# Reading a nanobody interface on a bacterial ankyrin repeat protein, one substitution at a time

The target is an ankyrin repeat domain-containing protein from bacteria, and the sequence shown may be only one domain of it. Ankyrin repeats are stacked helical motifs that commonly serve as surfaces for protein-protein contact.

Target sequence: MVNREWLDATAAGDTTRVRALLDAGTNIDALDKHGQTALMNAARRGDAELVRLLVDRGANLDHTAKYRLTALMLAVINDRADVVRILVAAGADREMKGSKGHFARTPLQYAEEHGRAHLADILRSGT

The binder is a nanobody, a single antibody domain that usually recognizes its partner through three loops, CDR1, CDR2 and CDR3.

Starting binder sequence: EVQLVESGGGVVQPGGSLRLSCVASRITSRSIFMAWYRQTPGNQRDWLATIFSESGTRYADSVKGRFTVSRDNAKNTVYLQMNSLRPEDTALYYCRDPIGGYWGQGTLVTVSS

Structure prediction before any mutation:
């Protein structure tokens, strides 16, 4: 059972509470009801400050959920350039493909196919 | 307004060691997580290692076990200790805050017999 306080704090992007909960021993990789980590949810919505905190505190960068999507792929799908840059620099797996349909692509392939040259540049160079 | 200066490069024989430094002139050490990269001519910059503000680390497979990243918060400095150097480690080495900041001029490491 995932800590309700953790879910609330991470959904709100409350980095002060998130840091306090992590200092108190909360599992950083705790899964919500959809099998997603806080890092994945923050990445999907573009919360770069929370992503930076979670990465800094050792969150699992490569956890997968539905369709084998990672936090990096969620950031690419939702066009979250700052999050993509953070995850690439933190060493997230750039080669993992989703499992189904148009998600059966690497993050770079997805960005190229959807005309997101700015993300493709980040994914190629790490910059 | 962050400035990062890499230093410590040089010429070394295969099997040798070097320690690179990355000094941040305007960053507080508590907010820094820093990454090291290297670049050979005609190629993209490759990520090598990242150090987090709580001293956690990650490494690229190509350097794992040979390179160690560390931090001295009092000096606002991040280090890259490179051991067991090989000719393929010859490159220009950079440090960077992943979110922003500049690519500096880098520091050249040459590994040659």
């Amino acid at each position: 059972m995932v800590n309700r306080e953790w879910l609330d704090a991470t959904a709100a992007g409350d980095t002060t509470r998130v840091r306090a909960l992590l200092d108190a021993g909360t599992n950083i990789d705790a899964l919500d009801k959809h099998g997603q980590t806080a890092l994945m949810n923050a990445a999907r919505r573009g919360d770069a400050e929370l992503v930076r905190l979670l990465v800094d505190r050792g969150a699992n960068l490569d956890h997968t959920a539905k369709y084998r999507l990672t936090a990096l792929m969620l950031a690419v799908i939702n066009d979250r350039a700052d999050v993509v840059r953070i995850l690439v620099a933190a060493g997230a797996d750039r080669e993992m493909k989703g499992s189904k349909g148009h998600f059966a692509r690497t993050p770079l392939q997805y960005a190229e196919e959807h005309g997101r040259a700015h993300l493709a540049d980040i994914l190629r160079s790490g910059t | 307004e962050v400035q990062l200066v890499e230093s410590g490069g040089g010429v070394v024989q295969p099997g040798g060691s070097l320690r690179l430094s990355c000094v941040a002139s305007r960053i507080t050490s508590r907010s820094i997580f820093m990454a090291w990269y290297r670049q050979t001519p005609g190629n993209q910059r490759d990520w090598l290692a990242t150090i987090f503000s709580e001293s956690g680390t990650r490494y690229a497979d190509s350097v794992k076990g040979r390179f160690t990243v560390s931090r001295d918060n009092a000096k606002n400095t991040v280090y890259l200790q490179m051991n067991s150097l090989r000719p393929e480690d010859t490159a220009l080495y950079y440090c960077r805050d992943p979110i922003g900041g500049y690519w500096g001029q880098g520091t050249l490491v040459t590994v040659s017999s």

Residues are numbered sequentially along each chain, not by an antibody scheme. The target site combines helical residues (R52, V55, D56, R57, I86, V88, A89, A90, R124, S125) with loop residues (G58, L61, D62, G91, A92, D93, G126, T127). It therefore offers small nonpolar patches bordered by charges of both signs.

Structures and binding outcomes alike are computed from modeled complexes, not measured, and whether any design really binds is unknown. Each round changes the working design, which is the best one so far by prediction.

## 1. F to L at position 52

This substitution is in the binder's CDR2. The variant's predicted affinity for the target decreases, so F52 stays. Neither the starting design nor the variant settles into a pose that can be trusted, so there are no contacts to compare. L is nonpolar like F but has no aromatic ring; the models cannot show whether that is the cause.

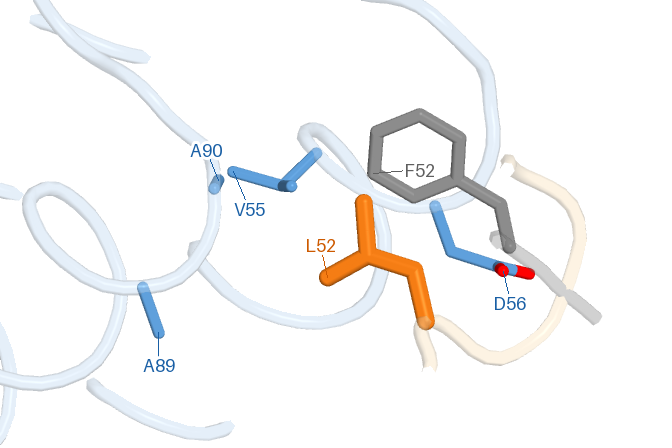
Close-up of F to L at position 52, with the old side chain gray, the new one orange and target residues V55, D56, A89 and A90 blue. Here and below, any dashes link polar atoms that lie close in one sampled model; only those that persist from model to model count as bonds in the text.

## 2. F to L at position 33

The same exchange is now made in CDR1. Binding is predicted to be weakened relative to the working design, and F33 is kept. Again the models give no dependable placement before or after. The substitution removes an aromatic ring while keeping a nonpolar side chain, but no contact is available to explain the drop.

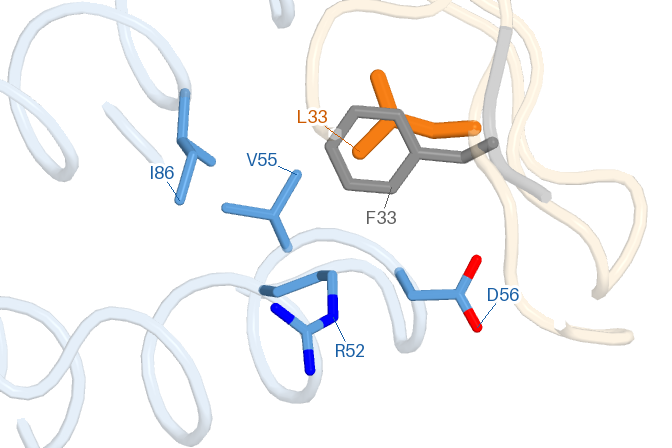
Close-up of F to L at position 33, with target residues R52, V55, D56 and I86.

## 3. F to V at 52, R to W at 58, P to L at 98, I to V at 99

Two substitutions fall in CDR2 and two in CDR3. Together they likely disfavor complex formation, according to the prediction, and none is carried forward. The set trims one aromatic residue, replaces a positive charge with a large aromatic ring and alters two nonpolar CDR3 residues. With no reliable pose on either side, the loss cannot be assigned to any of the four.

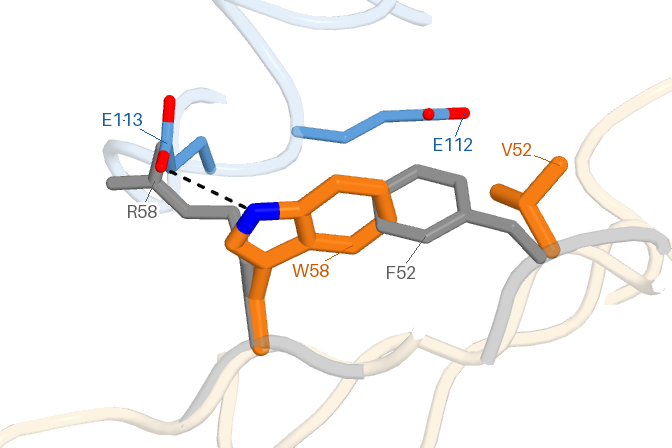
Close-up of R to W at position 58 and F to V at position 52, with the old binder laid onto the new pose and target residues E112 and E113 drawn.

## 4. F to W at position 33

This round returns to CDR1 with a larger aromatic residue. The variant's predicted affinity increases greatly, and W33 joins the working design. A confident pose now appears: the binder's W33 packs against R52, V55, I86, A89 and A90 of the target and hydrogen-bonds to D56. W probably suits this spot because it combines a broad aromatic surface with hydrogen-bonding ability, which F's side chain lacks.

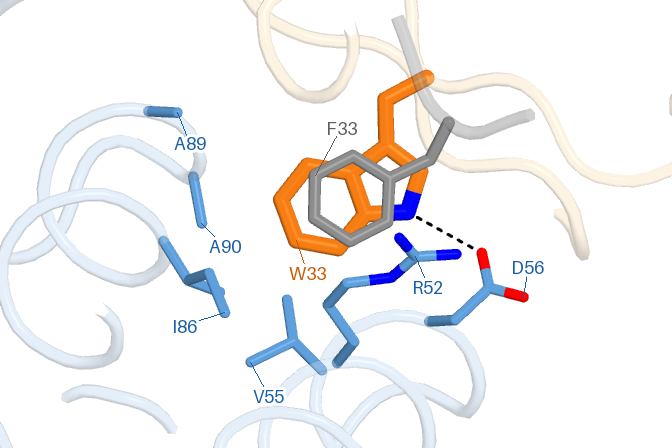
Close-up of F to W at position 33, with target residues R52, V55, D56, I86, A89 and A90.

## 5. T to I at 50, F to W at 52, R to Y at 58, I to L at 99

Three CDR2 substitutions are combined with one in CDR3. Predicted binding is greatly weakened relative to the working design, which stands. In that design, T50 hydrogen-bonds to the backbone of target A89, F52 packs on V55 and A90, and I99 packs on R52. R58 packs on L61, pairs with the opposite charge of D62 and hydrogen-bonds to the backbone of A90 and G91. The variant has no trustworthy pose. Y cannot replace R58's positive charge, which may contribute, but the four effects are not separated.

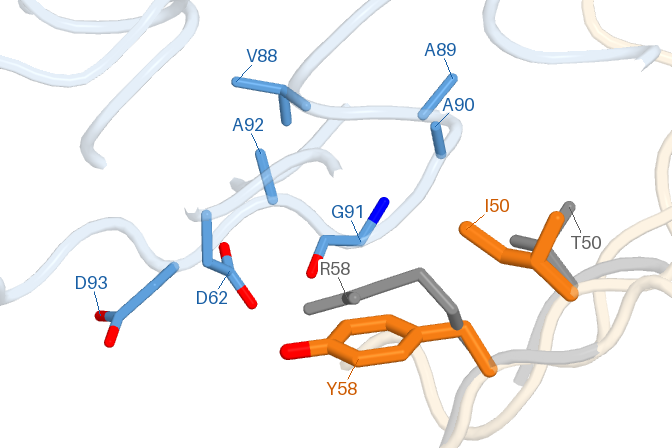
Close-up of R to Y at position 58 and T to I at position 50, the variant laid onto the earlier design's pose, with target residues including D62, A89, A90 and G91.

## 6. I to D at position 99

A nonpolar CDR3 residue becomes negatively charged. The substitution likely disfavors complex formation, with a large predicted loss, so I99 remains. I99 had packed on the target's R52; the variant gives no pose firm enough to show what D99 does. Since D and R carry opposite charges, this neighbor alone does not explain the result.

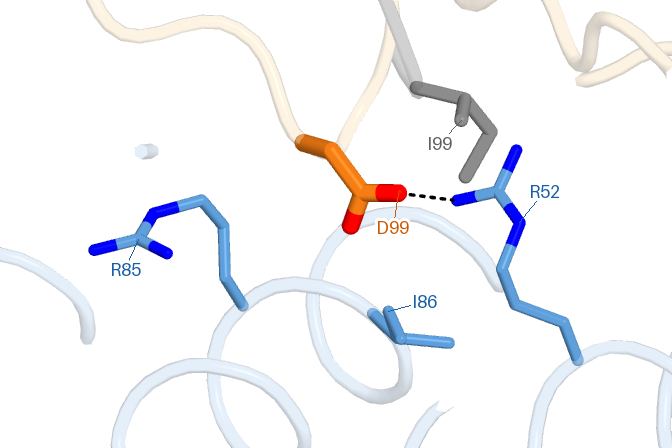
Close-up of I to D at position 99, with target residues R52, R85 and I86.

## 7. R to S at 30, S to T at 31, W to N at 33, E to N at 54

Three CDR1 substitutions come with one in CDR2. The variant's predicted affinity decreases sharply, and all four are dropped. Binder residues 30 and 31 had no steady contact with the target. W33 had its broad packing and its hydrogen bond to D56, while E54 packed on D56 and R57 and made a backbone hydrogen bond to D56, despite the like charges nearby. No reliable pose replaces these. Losing W33's aromatic surface may matter, but this group cannot prove it.

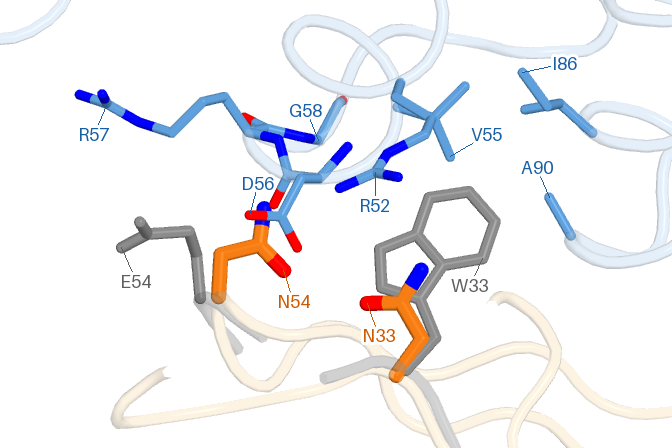
Close-up of W to N at position 33 and E to N at position 54, the variant laid onto the earlier design's pose, with target residues including R52, V55, D56 and R57.

## 8. F to V at 52, E to D at 54, R to L at 58, P to R at 98

CDR2 changes at three positions and CDR3 at one. Predicted binding is far weaker than the working design's, so the original residues stay. V is smaller than the F52 that packs on V55 and A90, D is shorter than E54, and L cannot form R58's salt bridge with D62. At 98, a charged residue replaces the P that packs on A89. Any of these may contribute; without a dependable pose, they cannot be ranked.

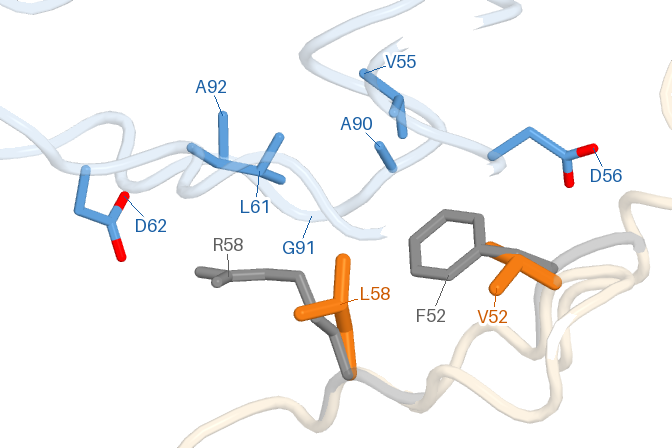
Close-up of R to L at position 58 and F to V at position 52, the variant laid onto the earlier design's pose, with target residues including V55, L61, D62 and A90.

## 9. T to F at position 50

A small polar CDR2 residue is exchanged for a large aromatic one. The substitution likely disfavors complex formation, and the predicted loss is large, so T50 stays. T50's side chain had hydrogen-bonded to the backbone of target A89. No convincing pose remains with F50. Bulk is the likeliest difficulty, since F is much larger than T.

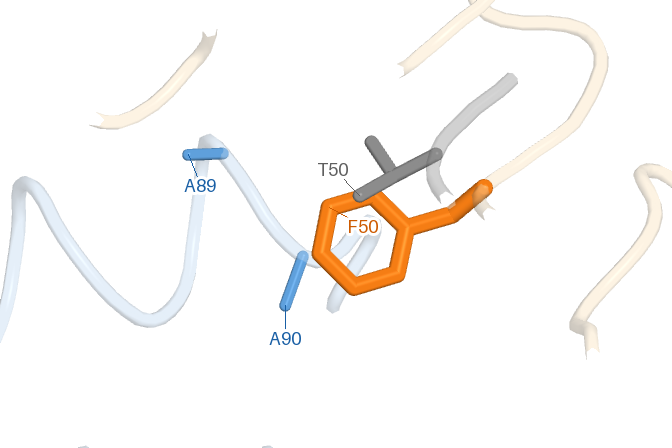
Close-up of T to F at position 50, with target residues A89 and A90.

## 10. W to N at position 33

This round tests the CDR1 tryptophan by itself. The variant's predicted affinity decreases greatly, and W33 is retained. W33 had packed on R52, V55, I86, A89 and A90 and hydrogen-bonded to D56, whereas the N33 variant yields no reliable pose. N is polar and much smaller, so it probably cannot cover the nonpolar part of this patch.

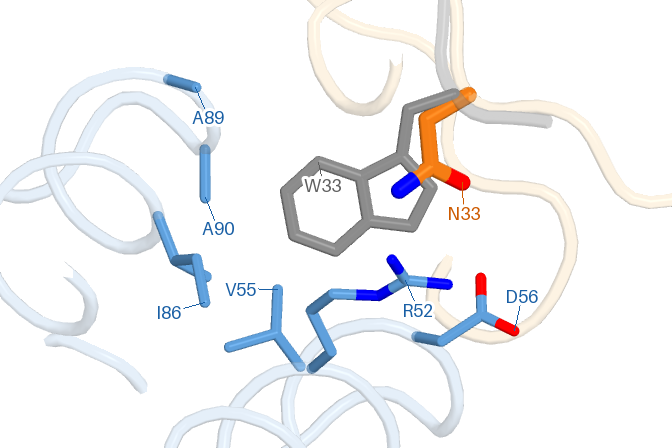
Close-up of W to N at position 33, the variant laid onto the earlier design's pose, with target residues R52, V55, D56, I86, A89 and A90.

## 11. S to D at 53, R to Q at 58, P to Q at 98, I to L at 99

Two CDR2 and two CDR3 substitutions are made together. Binding is predicted to be weakened relative to the working design, and none is adopted. This time the new contacts can be read. D53 gains a salt bridge with target R52 but sits near the like-charged D56, where S53 had hydrogen-bonded. Q58 still packs on L61 but loses the salt bridge with D62. Residues 98 and 99 touch the target only lightly.

The binder also shifts. Y37, W47 and T50 lose contacts, while E54 and G56 gain backbone hydrogen bonds with D56. The lost charge pairing at 58 is a plausible contributor, not an isolated cause.

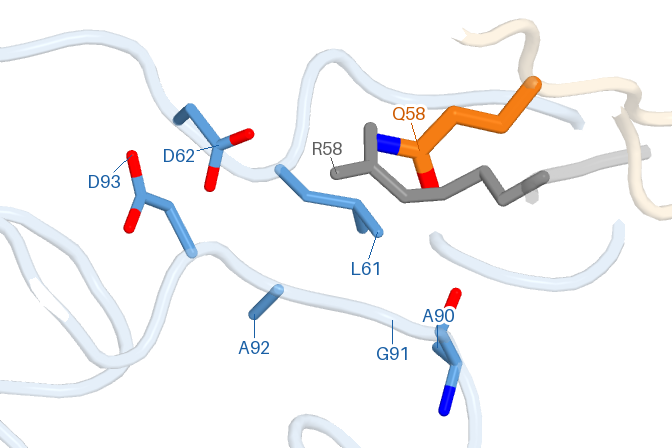
Close-up of R to Q at position 58, with target residues including L61, D62, A90 and G91.

## 12. S to V at 29, T to V at 50, G to N at 56, I to D at 99

One CDR1, two CDR2 and one CDR3 substitution arrive together. They likely favor complex formation, by prediction, and all four enter the working design. V50 gives up T50's hydrogen bond and packs on A90 instead, while W47 gains a hydrogen bond to the backbone of A89 and packs on A90. N56 lightly touches V55, D56 and G58; V29 has no steady contact.

D99 now forms a salt bridge with R52, a natural match of opposite charges. Yet D99 alone fared far worse in round 6, so its value seems to depend on its surroundings, and the gain belongs to the group.

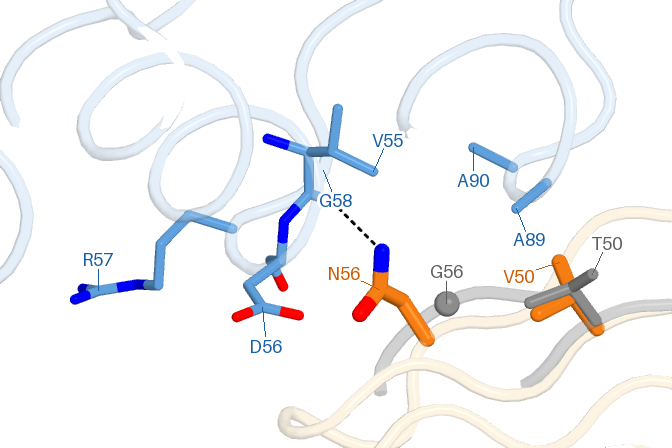
Close-up of T to V at position 50 and G to N at position 56, with target residues including V55, D56, A89 and A90.

## 13. P to V at position 98

One nonpolar CDR3 residue replaces another. The variant's predicted affinity increases, and V98 is carried forward. Directly at this position, contact with target A89 becomes lighter, which does not explain the gain. Elsewhere, S53 adds a hydrogen bond to R52 and N56 adds one to the backbone of D56. These polar contacts may account for the improvement, though how V98 brings them about is unclear.

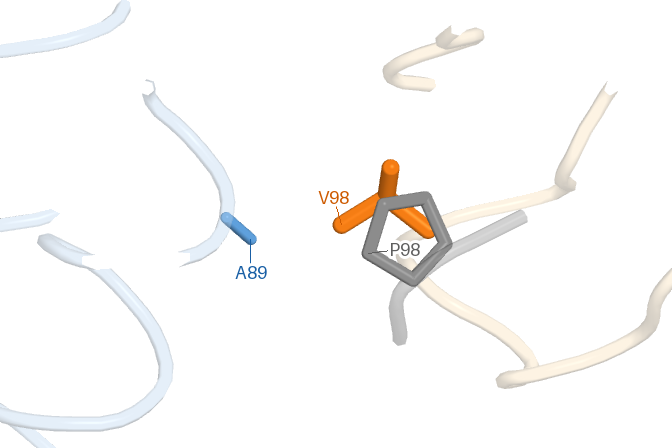
Close-up of P to V at position 98, with target residue A89.

## 14. S to T at position 31

This CDR1 substitution adds a little bulk and keeps the hydroxyl group. Predicted binding is essentially unchanged relative to the working design, which keeps S31. Both S and T make only slight contact with target R52. A small change at the edge of the interface plausibly has little to disturb.

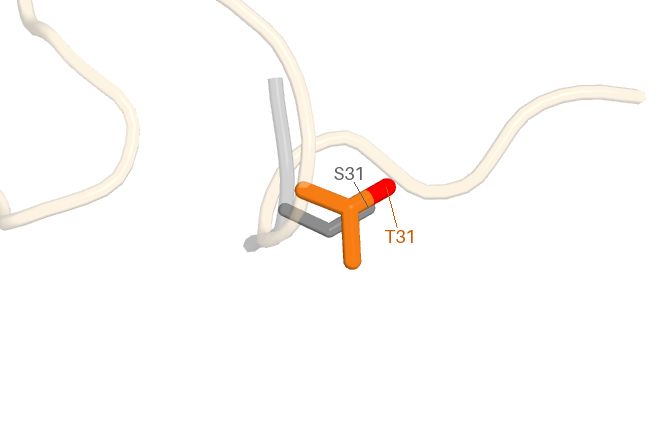
Close-up of S to T at position 31, where no target residue is close enough to be drawn.

## 15. N to D at position 56

A neutral CDR2 side chain becomes a negatively charged one of similar size. The substitution likely disfavors complex formation, with a large predicted loss, and N56 stays. N56 had hydrogen-bonded to the backbone of the target's D56. The variant has no dependable pose, but placing another negative charge near that aspartate is probably unfavorable.

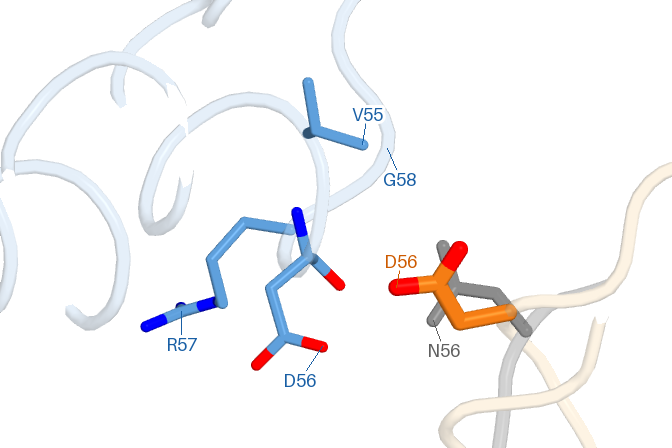
Close-up of N to D at position 56, the variant laid onto the earlier design's pose, with target residues V55, D56, R57 and G58.

## 16. S to D at 31, I to D at 32, W to R at 33, D to E at 99

Three CDR1 residues become charged, and a CDR3 acid is lengthened. The variant's predicted affinity decreases greatly, so the working design is unchanged. S31 and I32 had only grazed R52, but W33 packed widely and hydrogen-bonded to D56, and D99 paired with R52. E keeps D99's charge, while R lacks W33's aromatic surface. That loss may contribute, but no trustworthy pose separates the four changes.

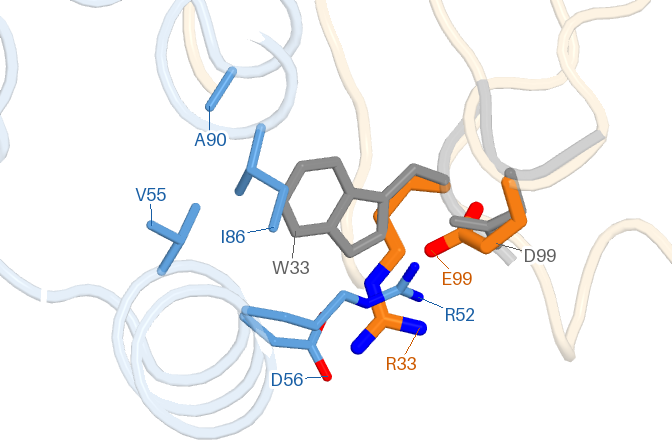
Close-up of W to R at position 33 and D to E at position 99, the variant laid onto the earlier design's pose, with target residues R52, V55, D56, I86 and A90.

## 17. F to H at position 52

This CDR2 substitution keeps an aromatic ring but makes it more polar. Predicted binding is greatly weakened relative to the working design, and F52 remains. F52 had packed on V55 and A90, two nonpolar target residues. H probably suits them less well because of its polarity, although the variant's own contacts cannot be read with confidence.

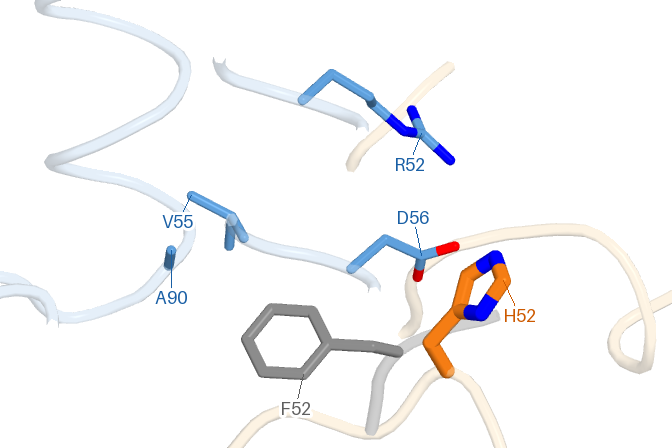
Close-up of F to H at position 52, the variant laid onto the earlier design's pose, with target residues R52, V55, D56 and A90.

## 18. S to R at 31, W to N at 33, F to V at 52, S to N at 53

Two CDR1 and two CDR2 substitutions are combined. They likely disfavor complex formation, with a large predicted loss, and all are set aside. The variant offers no firm pose to replace W33's packing, F52's contact with V55 and A90, or S53's hydrogen bonds to R52 and D56. W33 to N alone caused a large predicted loss in an earlier background, so it may contribute here; the other three remain unresolved.

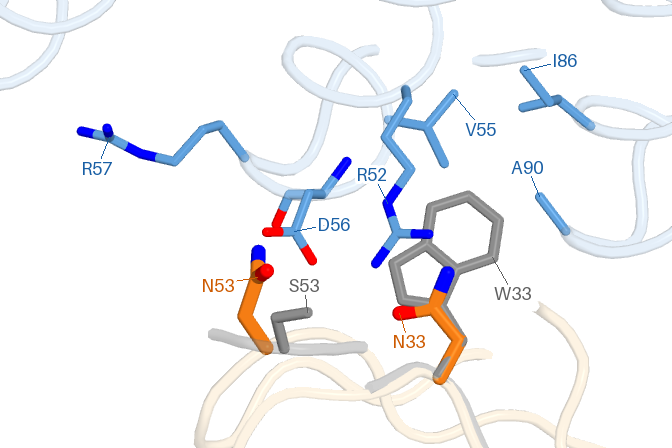
Close-up of W to N at position 33 and S to N at position 53, the variant laid onto the earlier design's pose, with target residues including R52, V55, D56 and I86.

## 19. F to W at position 52

Here CDR2 receives a larger aromatic residue. The variant's predicted affinity decreases greatly, so F52 is kept. F52 had packed on V55 and A90, while W52 leaves no reliable pose. W is both aromatic and nonpolar, so those qualities alone are not enough; its extra bulk may be the problem.

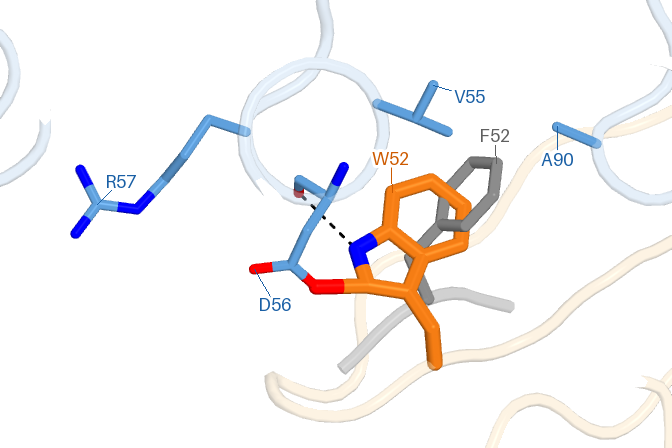
Close-up of F to W at position 52, with target residues V55, D56, R57 and A90.

## The design that emerges

The best design by prediction is the one reached in round 13. It carries V29, W33, V50, N56, V98 and D99, and is predicted to bind far better than the starting design, with a confident modeled interface.

Final binder sequence: EVQLVESGGGVVQPGGSLRLSCVASRITVRSIWMAWYRQTPGNQRDWLAVIFSESNTRYADSVKGRFTVSRDNAKNTVYLQMNSLRPEDTALYYCRDVDGGYWGQGTLVTVSS

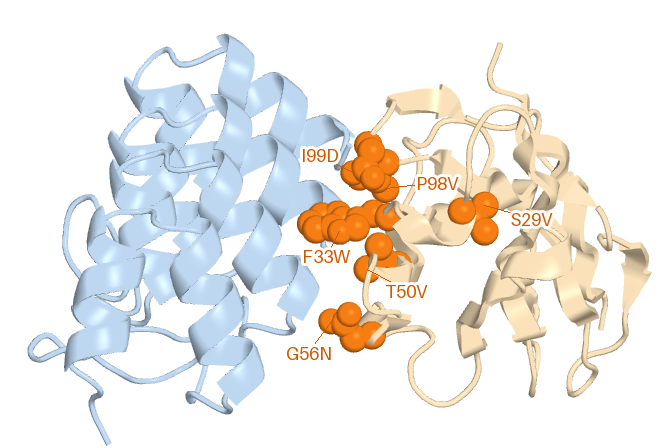
The whole final complex, with the target pale blue, the binder pale orange and the side chains that differ from the start shown as orange spheres.

## What this target wants from a binder

The predictions favor a large aromatic anchor at binder position 33. W packs across R52, V55, D56, I86 and A90 and hydrogen-bonds to D56; small, polar N is strongly disfavored. Position 52 favors F against V55 and A90. L, H and W each fare worse there alone, so neither a nonpolar side chain nor an aromatic ring is sufficient.

Charge should follow the target's own pattern. R58 pairs with D62, and every replacement tried there came in a losing group, so keeping R is sensible but unproven. D99 pairs with R52, but only helped alongside other changes. Near the target's D56, neutral S53 and N56 supply hydrogen bonds, and D at 56 is strongly disfavored. E54 is also worth keeping for its packing on D56 and R57, though it was never tested alone.

Position 50 accepts V within a successful group, while bulky F is strongly disfavored. V is favored over P at 98 for reasons the contacts leave open, and position 31 tolerates S or T. Framework residues Y37, W47 and W103, with R96 in CDR3, add contacts that were never tested by substitution.

Overall, the predictions favor a fitted aromatic core surrounded by matched charges and neutral hydrogen-bonding residues. They advise against shrinking W33, resizing F52, crowding position 50 or adding negative charge at 56.